# Side-chain substitutions in a minibinder against a BrnT family toxin

The target was a BrnT family toxin from Acidobacteriota.

Target sequence: MRFNYDKAKSERLRKKRGVGFEEVRELFYGPYYLDQILDEPEQWVAIGWVGAQLYSVVYEERTDENGLYYHLVTLWKATKAERLKYEEHS

Starting binder sequence: EKLLHLDVVDTDDNVDPKTLPEWAKALPYGNYFIVTVLASEADAAKAAIEAKYKKDIGSPPDIDFDEVQ

Predicted starting complex, target first:
């Protein structure tokens, strides 16, 4: 899968939330819970592991001349409610 | 003038969901939403959202910016 994101935002997120977008890509290669949260723009939240910590990442499916890619929008350490969703569906 | 998305995230696990104000309970995805604003208005919008969270919930959200595609 191709990923796109704002590198400056990634650095801000790494400092305040523990990982940036570079690290969070790991989540997509393991088991994760997926939910669609918006239709316009179409946004998804994926809940899964980055190392030993559960994270939520918001992404959009976008298309360019080379096809589909994920634009990573934001991320945060999974809340208690999100952890429960992950556990219920795993 | 460019548009921005303000990413509004509230990860405070210490708040009892039952004590949230009605406007917060009505949000489409609990702890996350976006607001589309003109780039020139982004700082003011961020401050207004932070003030509302502080007043009504007691802790500010975490807000960052993203470009509208």
């Amino acid at each position: 899968m191709r990923f796109n994101y704002d590198k400056a935002k990634s650095e801000r997120l790494r400092k305040k939330r523990g990982v940036g977008f570079e690290e969070v890509r790991e989540l997509f290669y393991g088991p994760y819970y997926l939910d669609q949260i918006l239709d316009e723009p179409e946004q998804w939240v994926a809940i899964g592991w980055v190392g030993a910590q559960l994270y939520s990442v918001v992404y959009e499916e976008r298309t360019d001349e080379n096809g589909l890619y994920y634009h990573l929008v934001t991320l945060w350490k999974a809340t208690k409610a999100e952890r429960l969703k992950y556990e219920e569906h795993s | 003038e460019k548009l921005l998305h303000l990413d509004v995230v509230d990860t405070d696990d210490n708040v009892d969901p039952k004590t949230l104000p009605e406007w917060a309970k009505a949000l489409p995805y609990g702890n996350y939403f976006i607001v589309t604003v003109l780039a020139s208005e982004a700082d003011a919008a961020k401050a207004a959202i932070e003030a509302k969270y502080k007043k009504d919930i007691g802790s500010p959200p975490d807000i960052d910016f993203d470009e509208v595609q």

All structures and outcomes were computed rather than measured, with each effect judged by comparing predicted interfaces.

## Round 1: Isoleucine 63 to glutamate

Changing the binder's isoleucine 63 to glutamate ranked lower than the starting design, which remained the incumbent. Ile63, in the third strand, had only grazed the target's Lys16. The variant could not be placed reliably on the target, so its contacts offered no explanation.

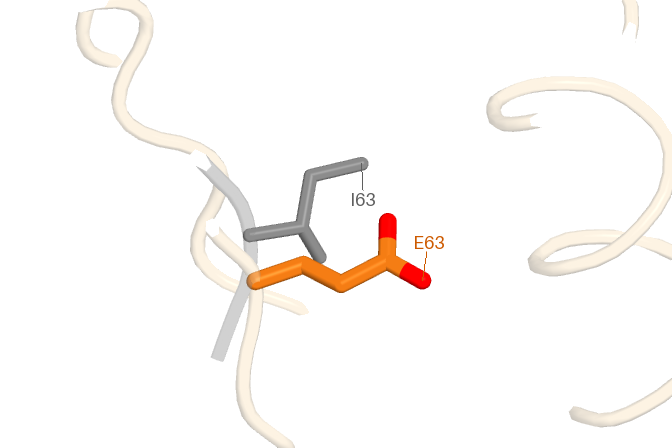
Isoleucine 63 to glutamate, with the old side chain in gray and the new in orange; target residues, blue in close-ups, were too distant to draw here. Here and below, any dashes link polar atoms that lie close in one sampled model; the discussion ignores those that don't recur across predictions.

## Round 2: Tyrosine 32 to serine

The substitution of tyrosine 32 to serine lowered the ranking. From the binder's second strand, Tyr32 had lain against the target's Ile37, Val58, Thr74 and Trp76 and hydrogen-bonded to Gln43. Serine kept only Trp76. The binder shifted, gaining some contacts elsewhere while its Thr11 and Asp13 lost others with the target's Trp76, Thr79 and Lys80. Serine was probably too small to cover this largely nonpolar patch.

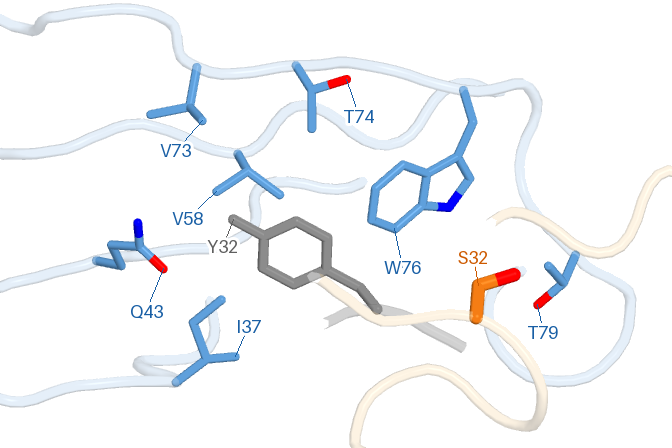
Tyrosine 32 to serine, with target residues including Ile37, Gln43, Val58, Thr74 and Trp76.

## Round 3: Aspartate 7 to tryptophan

The design ranked far lower after a change of aspartate 7 to tryptophan. Asp7, in the binder's first strand, had formed a salt bridge with the target's Lys9. No dependable arrangement emerged for the variant, though both the lost charge and the added bulk were plausible causes.

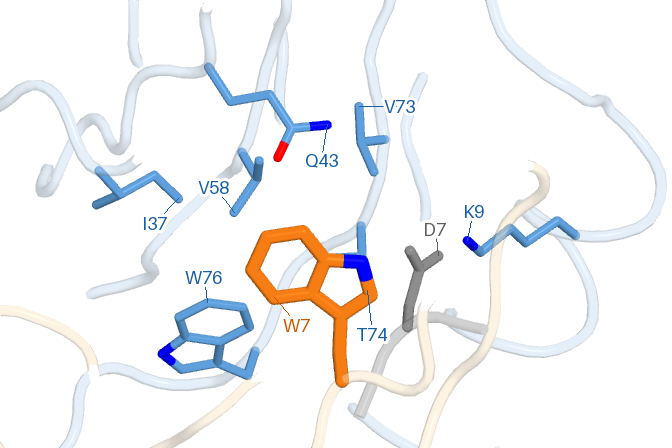
Aspartate 7 to tryptophan, near the target's Lys9, Val73, Thr74 and Trp76.

## Round 4: Phenylalanine 65 to tryptophan

Changing phenylalanine 65 to tryptophan ranked higher, and this design became the incumbent. In the binder's third strand, Phe65 had only brushed the target's Lys9 and Arg12. Trp65 rested against Arg12 and used its own backbone to hydrogen-bond to it.

Nearby, the backbone of binder Ile63 gained a hydrogen bond to target Lys16, and binder Asp64 settled against target Leu13 and Lys16, although the binder's Ile34 and Gln69 lost touch with the target's Pro41 and Arg62, respectively. A broad indole ring suits an arginine side chain and may have helped seat the strand along the target helix.

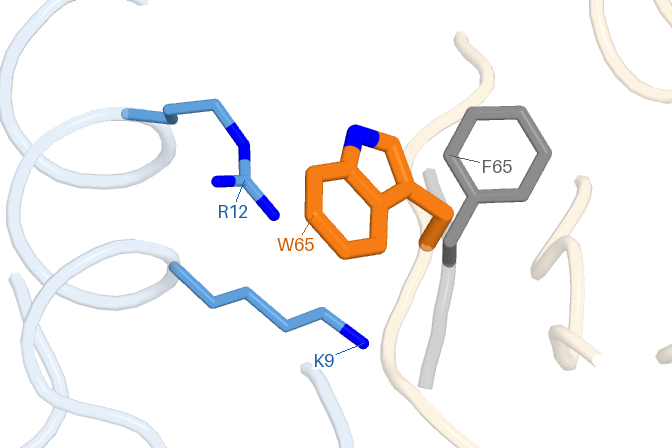
Phenylalanine 65 to tryptophan, beside the target's Lys9 and Arg12.

## Round 5: Aspartate 7 to glutamate

Lengthening aspartate 7 to glutamate ranked lower than the new incumbent. There, binder Asp7 formed salt bridges with the target's Lys9 and Arg17, and both touched and hydrogen-bonded to Thr74. Glutamate kept all but the Arg17 bridge. Meanwhile, binder Asp64 lost its packing against target Lys9, and binder Asp66 came near the like charge of target Asp6. Since the substitution preserved charge, the extra length probably fitted less well.

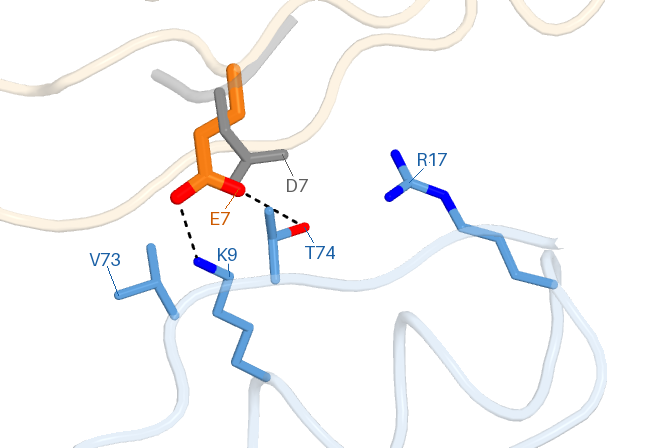
Aspartate 7 to glutamate, with the target's Lys9, Arg17, Val73 and Thr74.

## Round 6: Valine 9 to glutamate

A far lower ranking followed the substitution of valine 9 to glutamate. Val9, in the binder's first strand, had leaned on the target's Trp76. The variant's placement was uncertain, but a carboxylate would be expected to make a poor replacement for a compact nonpolar group against that ring.

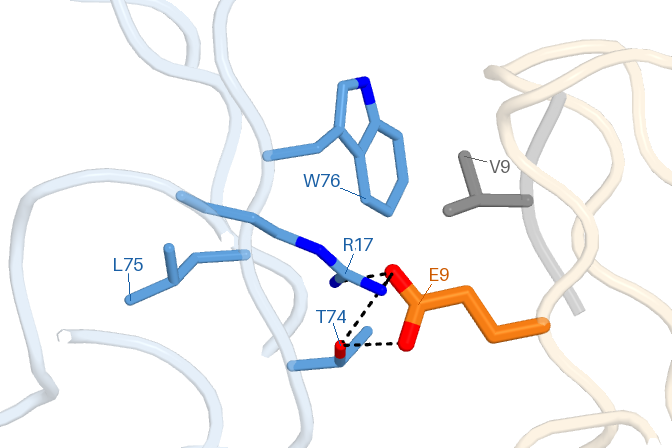
Valine 9 to glutamate, with the target's Arg17, Thr74, Leu75 and Trp76.

## Round 7: Threonine 11 to isoleucine

Changing threonine 11 to isoleucine ranked far lower. Thr11 sat in a binder loop against the target's Trp76 and Thr79, whereas the variant yielded no trustworthy complex. Both side chains branch at the beta carbon, so the loop may have needed threonine's smaller size or its hydroxyl group.

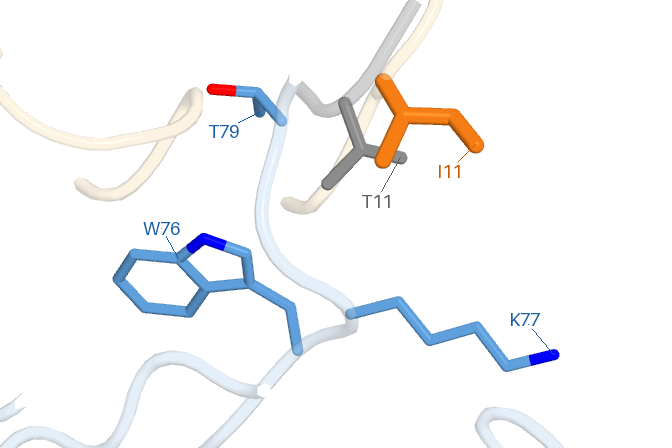
Threonine 11 to isoleucine, near the target's Trp76, Lys77 and Thr79.

## Round 8: Isoleucine 63 to proline

The substitution of isoleucine 63 to proline sent the design far lower. The backbone of binder Ile63 had hydrogen-bonded to target Lys16, but proline made no lasting contact. Binder Asp64 also lost its packing against target Leu13 and Lys16, and binder Trp65 its backbone bond to target Arg12. New contacts elsewhere did not compensate. Proline lacks an amide hydrogen and restricts the backbone, so it probably distorted the third strand.

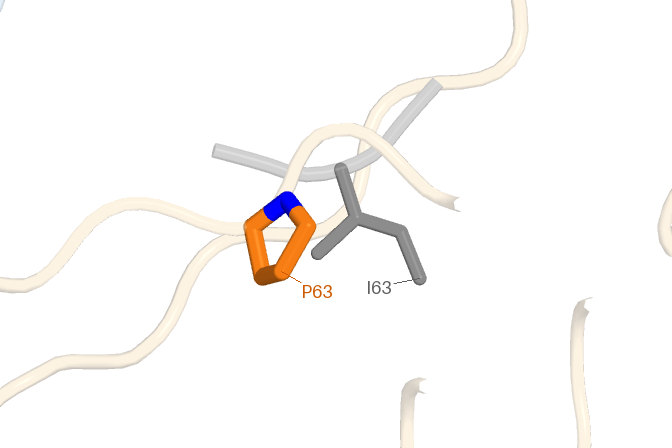
Isoleucine 63 to proline, with no target residue near enough to draw.

## Round 9: Aspartate 10 to phenylalanine

Changing aspartate 10 to phenylalanine ranked higher and was carried forward alongside Trp65. At this binder loop position, the old and new residues alike only skimmed the target's Thr79. The contacts did not explain the gain.

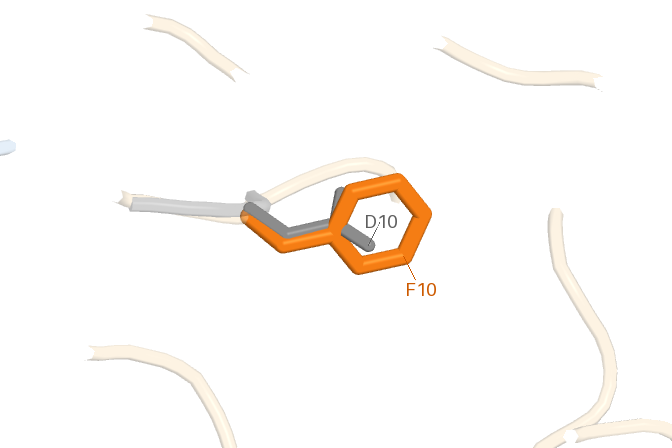
Aspartate 10 to phenylalanine, with no target residue close enough to appear.

## Round 10: Lysine 52 to arginine

The ranking was essentially unchanged by the substitution of lysine 52 to arginine, and the incumbent stayed. Neither residue, in the binder's second helix, made sustained contact with the target, so exchanging one positive charge for another presumably mattered little.

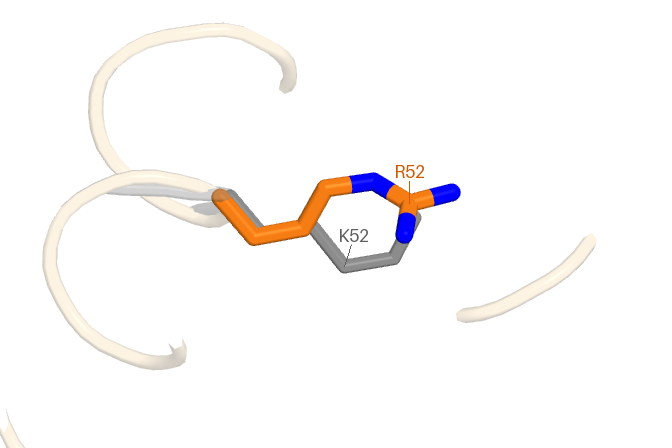
Lysine 52 to arginine, with no target residue within drawing range.

## Round 11: Tyrosine 29 to glutamate

Converting tyrosine 29 to glutamate ranked lower. Tyr29 had reached from a binder loop to the target's Ile37 and Val45, while glutamate found no regular partner. Binder Asp7 also lost its bridge to target Arg17, and binder Asp62 its packing against target Lys16. The nonpolar surface facing this loop probably suited an aromatic ring better than a charge.

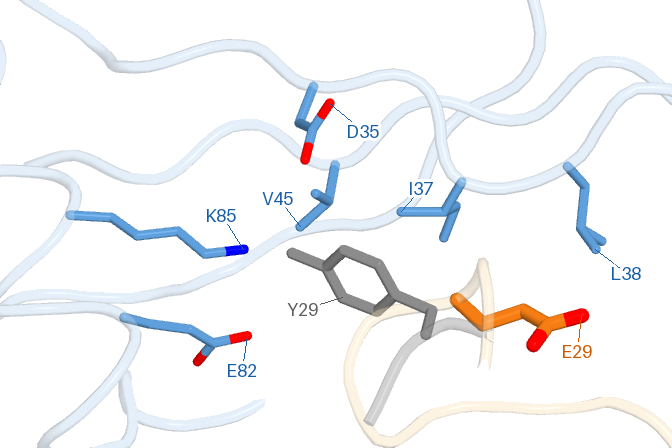
Tyrosine 29 to glutamate, with target residues including Asp35, Ile37, Leu38 and Val45.

## Round 12: Tyrosine 32 to serine

Repeated on the incumbent carrying Phe10 and Trp65, tyrosine 32 to serine ranked far lower. Serine again retained the target's Trp76 but gave up Ile37, Gln43, Val58 and Thr74. Despite gains elsewhere, binder Thr11 came away from target Trp76 and Thr79, and binder Asp13 also left Thr79. That loop suffered in both serine variants, suggesting that Tyr32 helped position the binder beyond its own contacts.

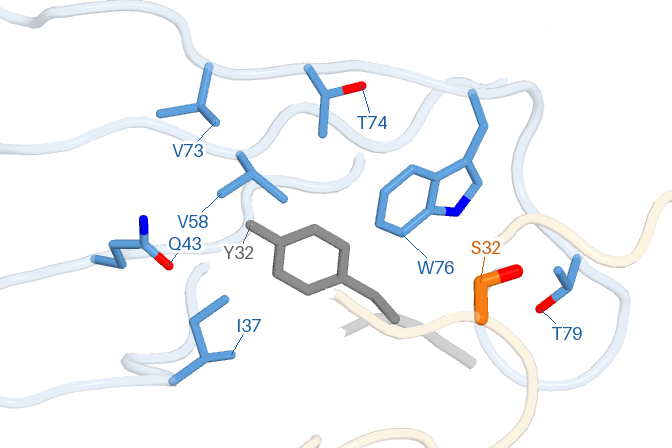
Tyrosine 32 to serine, among the target's Ile37, Gln43, Val58, Trp76 and Thr79.

## Round 13: Aspartate 66 to serine

Changing aspartate 66 to serine ranked about level with the incumbent and was not kept. Asp66, in the binder's third strand, had formed a salt bridge with the target's Lys9, which serine scarcely reached. The bridge apparently contributed little, perhaps because binder Asp7 already paired with the same lysine.

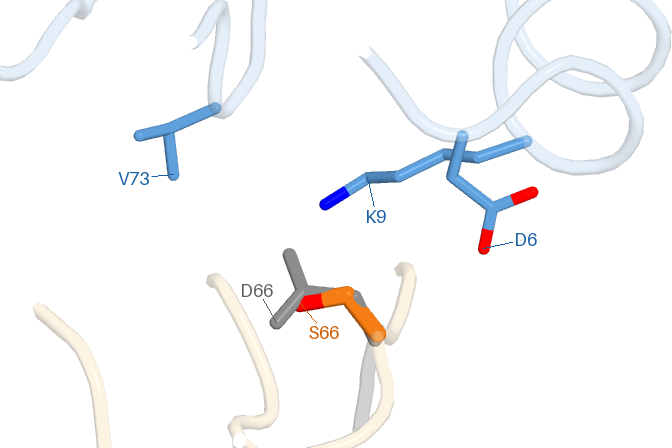
Aspartate 66 to serine, beside the target's Asp6, Lys9 and Val73.

## Round 14: Tyrosine 32 to isoleucine

The substitution of tyrosine 32 to isoleucine gave a lower ranking. Like serine, isoleucine touched only Trp76 on the target, although the penalty was smaller than serine's on the same incumbent. Nonpolar character alone seemed insufficient: isoleucine lacked both the ring's reach across the patch and a hydroxyl for the target's Gln43.

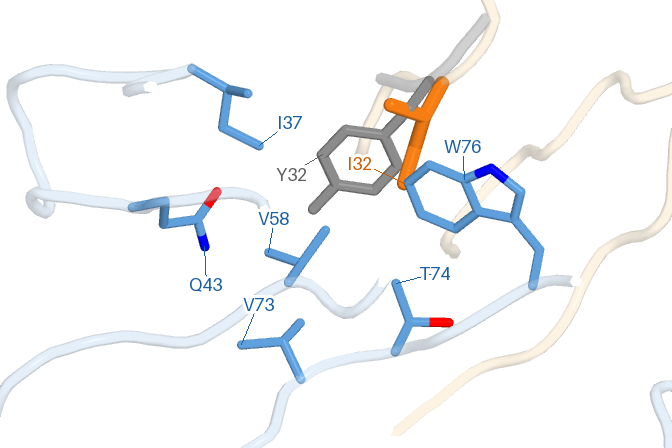
Tyrosine 32 to isoleucine, with the target's Ile37, Gln43, Val58, Thr74 and Trp76.

## Round 15: Aspartate 7 to glutamine

Changing aspartate 7 to glutamine ranked far lower. The neutral amide hydrogen-bonded to the target's Lys9 and lay against Val73 and Thr74, but the salt bridges to Lys9 and Arg17 and the hydrogen bond to Thr74 were gone. Binder Thr11 also lost target Thr79. Glutamate had cost less than either glutamine or tryptophan, albeit on a different incumbent, which suggested that negative charge mattered most here and length second.

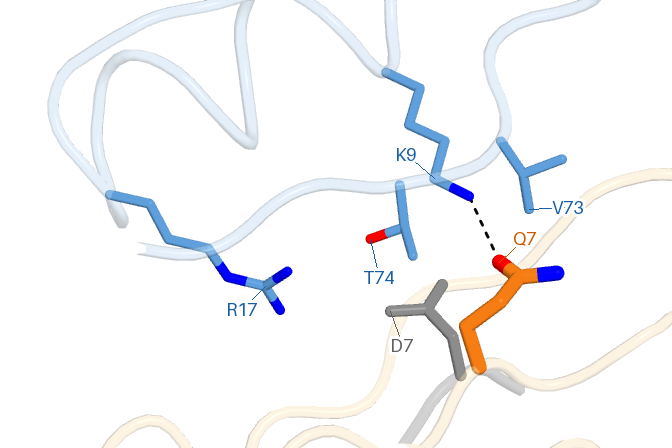
Aspartate 7 to glutamine, near the target's Lys9, Arg17, Val73 and Thr74.

## Round 16: Valine 9 to methionine

With the substitution of valine 9 to methionine, the design ranked far lower. Methionine preserved the contact with target Trp76 and extended to Arg17. Binder Tyr29 gained contacts with target Asp35 and Glu82, while binder Asp13 lost target Thr79. These changes did not readily account for so large a drop. Together with the glutamate result, it hinted that this strand position favored a short, branched side chain.

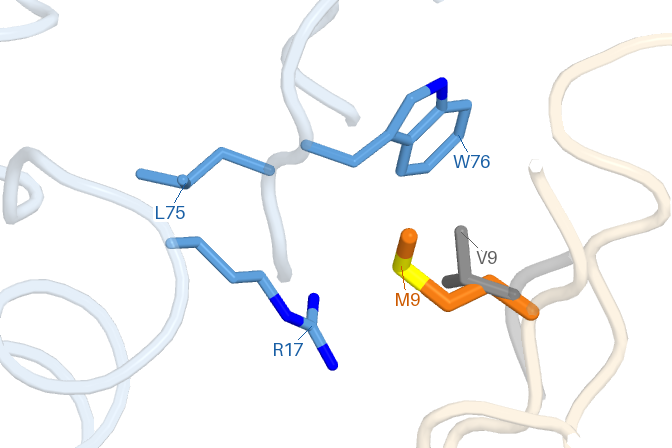
Valine 9 to methionine, beside the target's Arg17, Leu75 and Trp76.

## Round 17: Aspartate 62 to tyrosine

Changing aspartate 62 to tyrosine ranked higher and gave a new incumbent. In the binder's third strand, Asp62 had touched the target's Lys16 and formed salt bridges with Lys16 and Arg17. Tyrosine simply lay against Arg17. Binder Asp7 also lost its bridge to that arginine, and target Lys16 lost its hydrogen bond with binder Ile63 and its bridge with binder Asp64.

The gain was hard to read from the contacts alone. Exposed salt bridges often contribute little because water competes for both partners, so an aromatic ring against arginine may have been worth more.

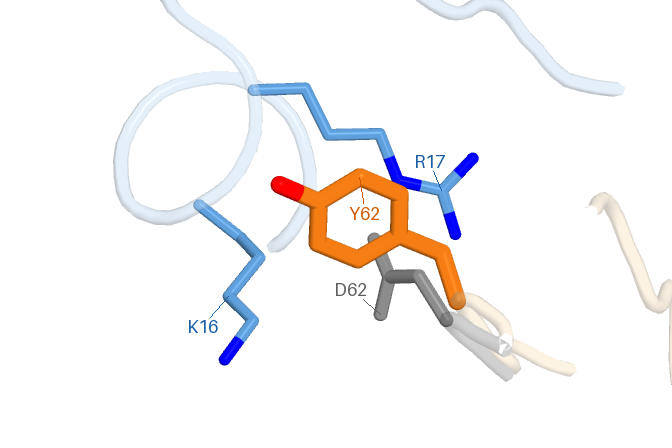
Aspartate 62 to tyrosine, with the target's Lys16 and Arg17.

## The final design and what the target favored

The best design combined phenylalanine 65 to tryptophan, aspartate 10 to phenylalanine and aspartate 62 to tyrosine. It ranked far higher than the start, and its interface was predicted with confidence.

Final binder sequence: EKLLHLDVVFTDDNVDPKTLPEWAKALPYGNYFIVTVLASEADAAKAAIEAKYKKDIGSPPYIDWDEVQ

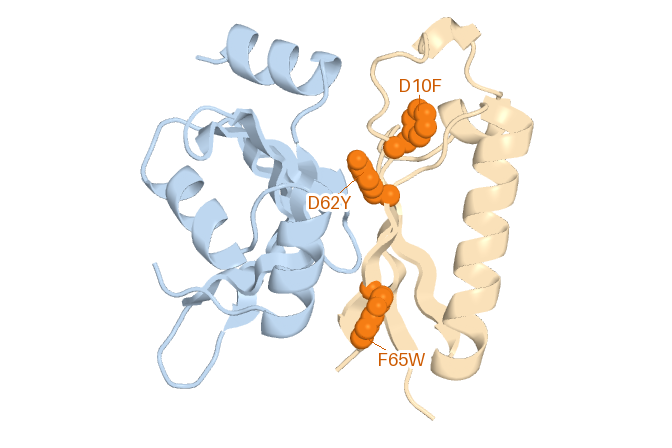
The whole final complex, with the target in pale blue, the binder in pale orange and the side chains that differ from the start as orange spheres.

The predictions favored a tyrosine at binder position 32, spanning the target's Ile37, Leu38, Val58, Thr74 and Trp76 and hydrogen-bonding to Gln43. Around it, they favored the binder's aromatic Tyr29 against target Ile37, and its compact Val9 and Thr11 against target Trp76. Binder position 7 did best with a short acid, which met the target's Lys9 and Thr74.

Along the target's basic helix, the predictions preferred aromatic rings at binder positions 62 and 65, with tyrosine against target Arg17 and tryptophan against target Arg12. They also preferred phenylalanine to aspartate at binder position 10, for no evident reason. The binder's Asp13, Asn31, Ile34 and Asp64 made contacts too, but were never varied.

The binder changes to avoid, on these predictions, were shrinking Tyr32, lengthening or neutralizing Asp7, enlarging Val9 or Thr11, placing glutamate at position 29 or 63, and interrupting the third strand with proline at position 63.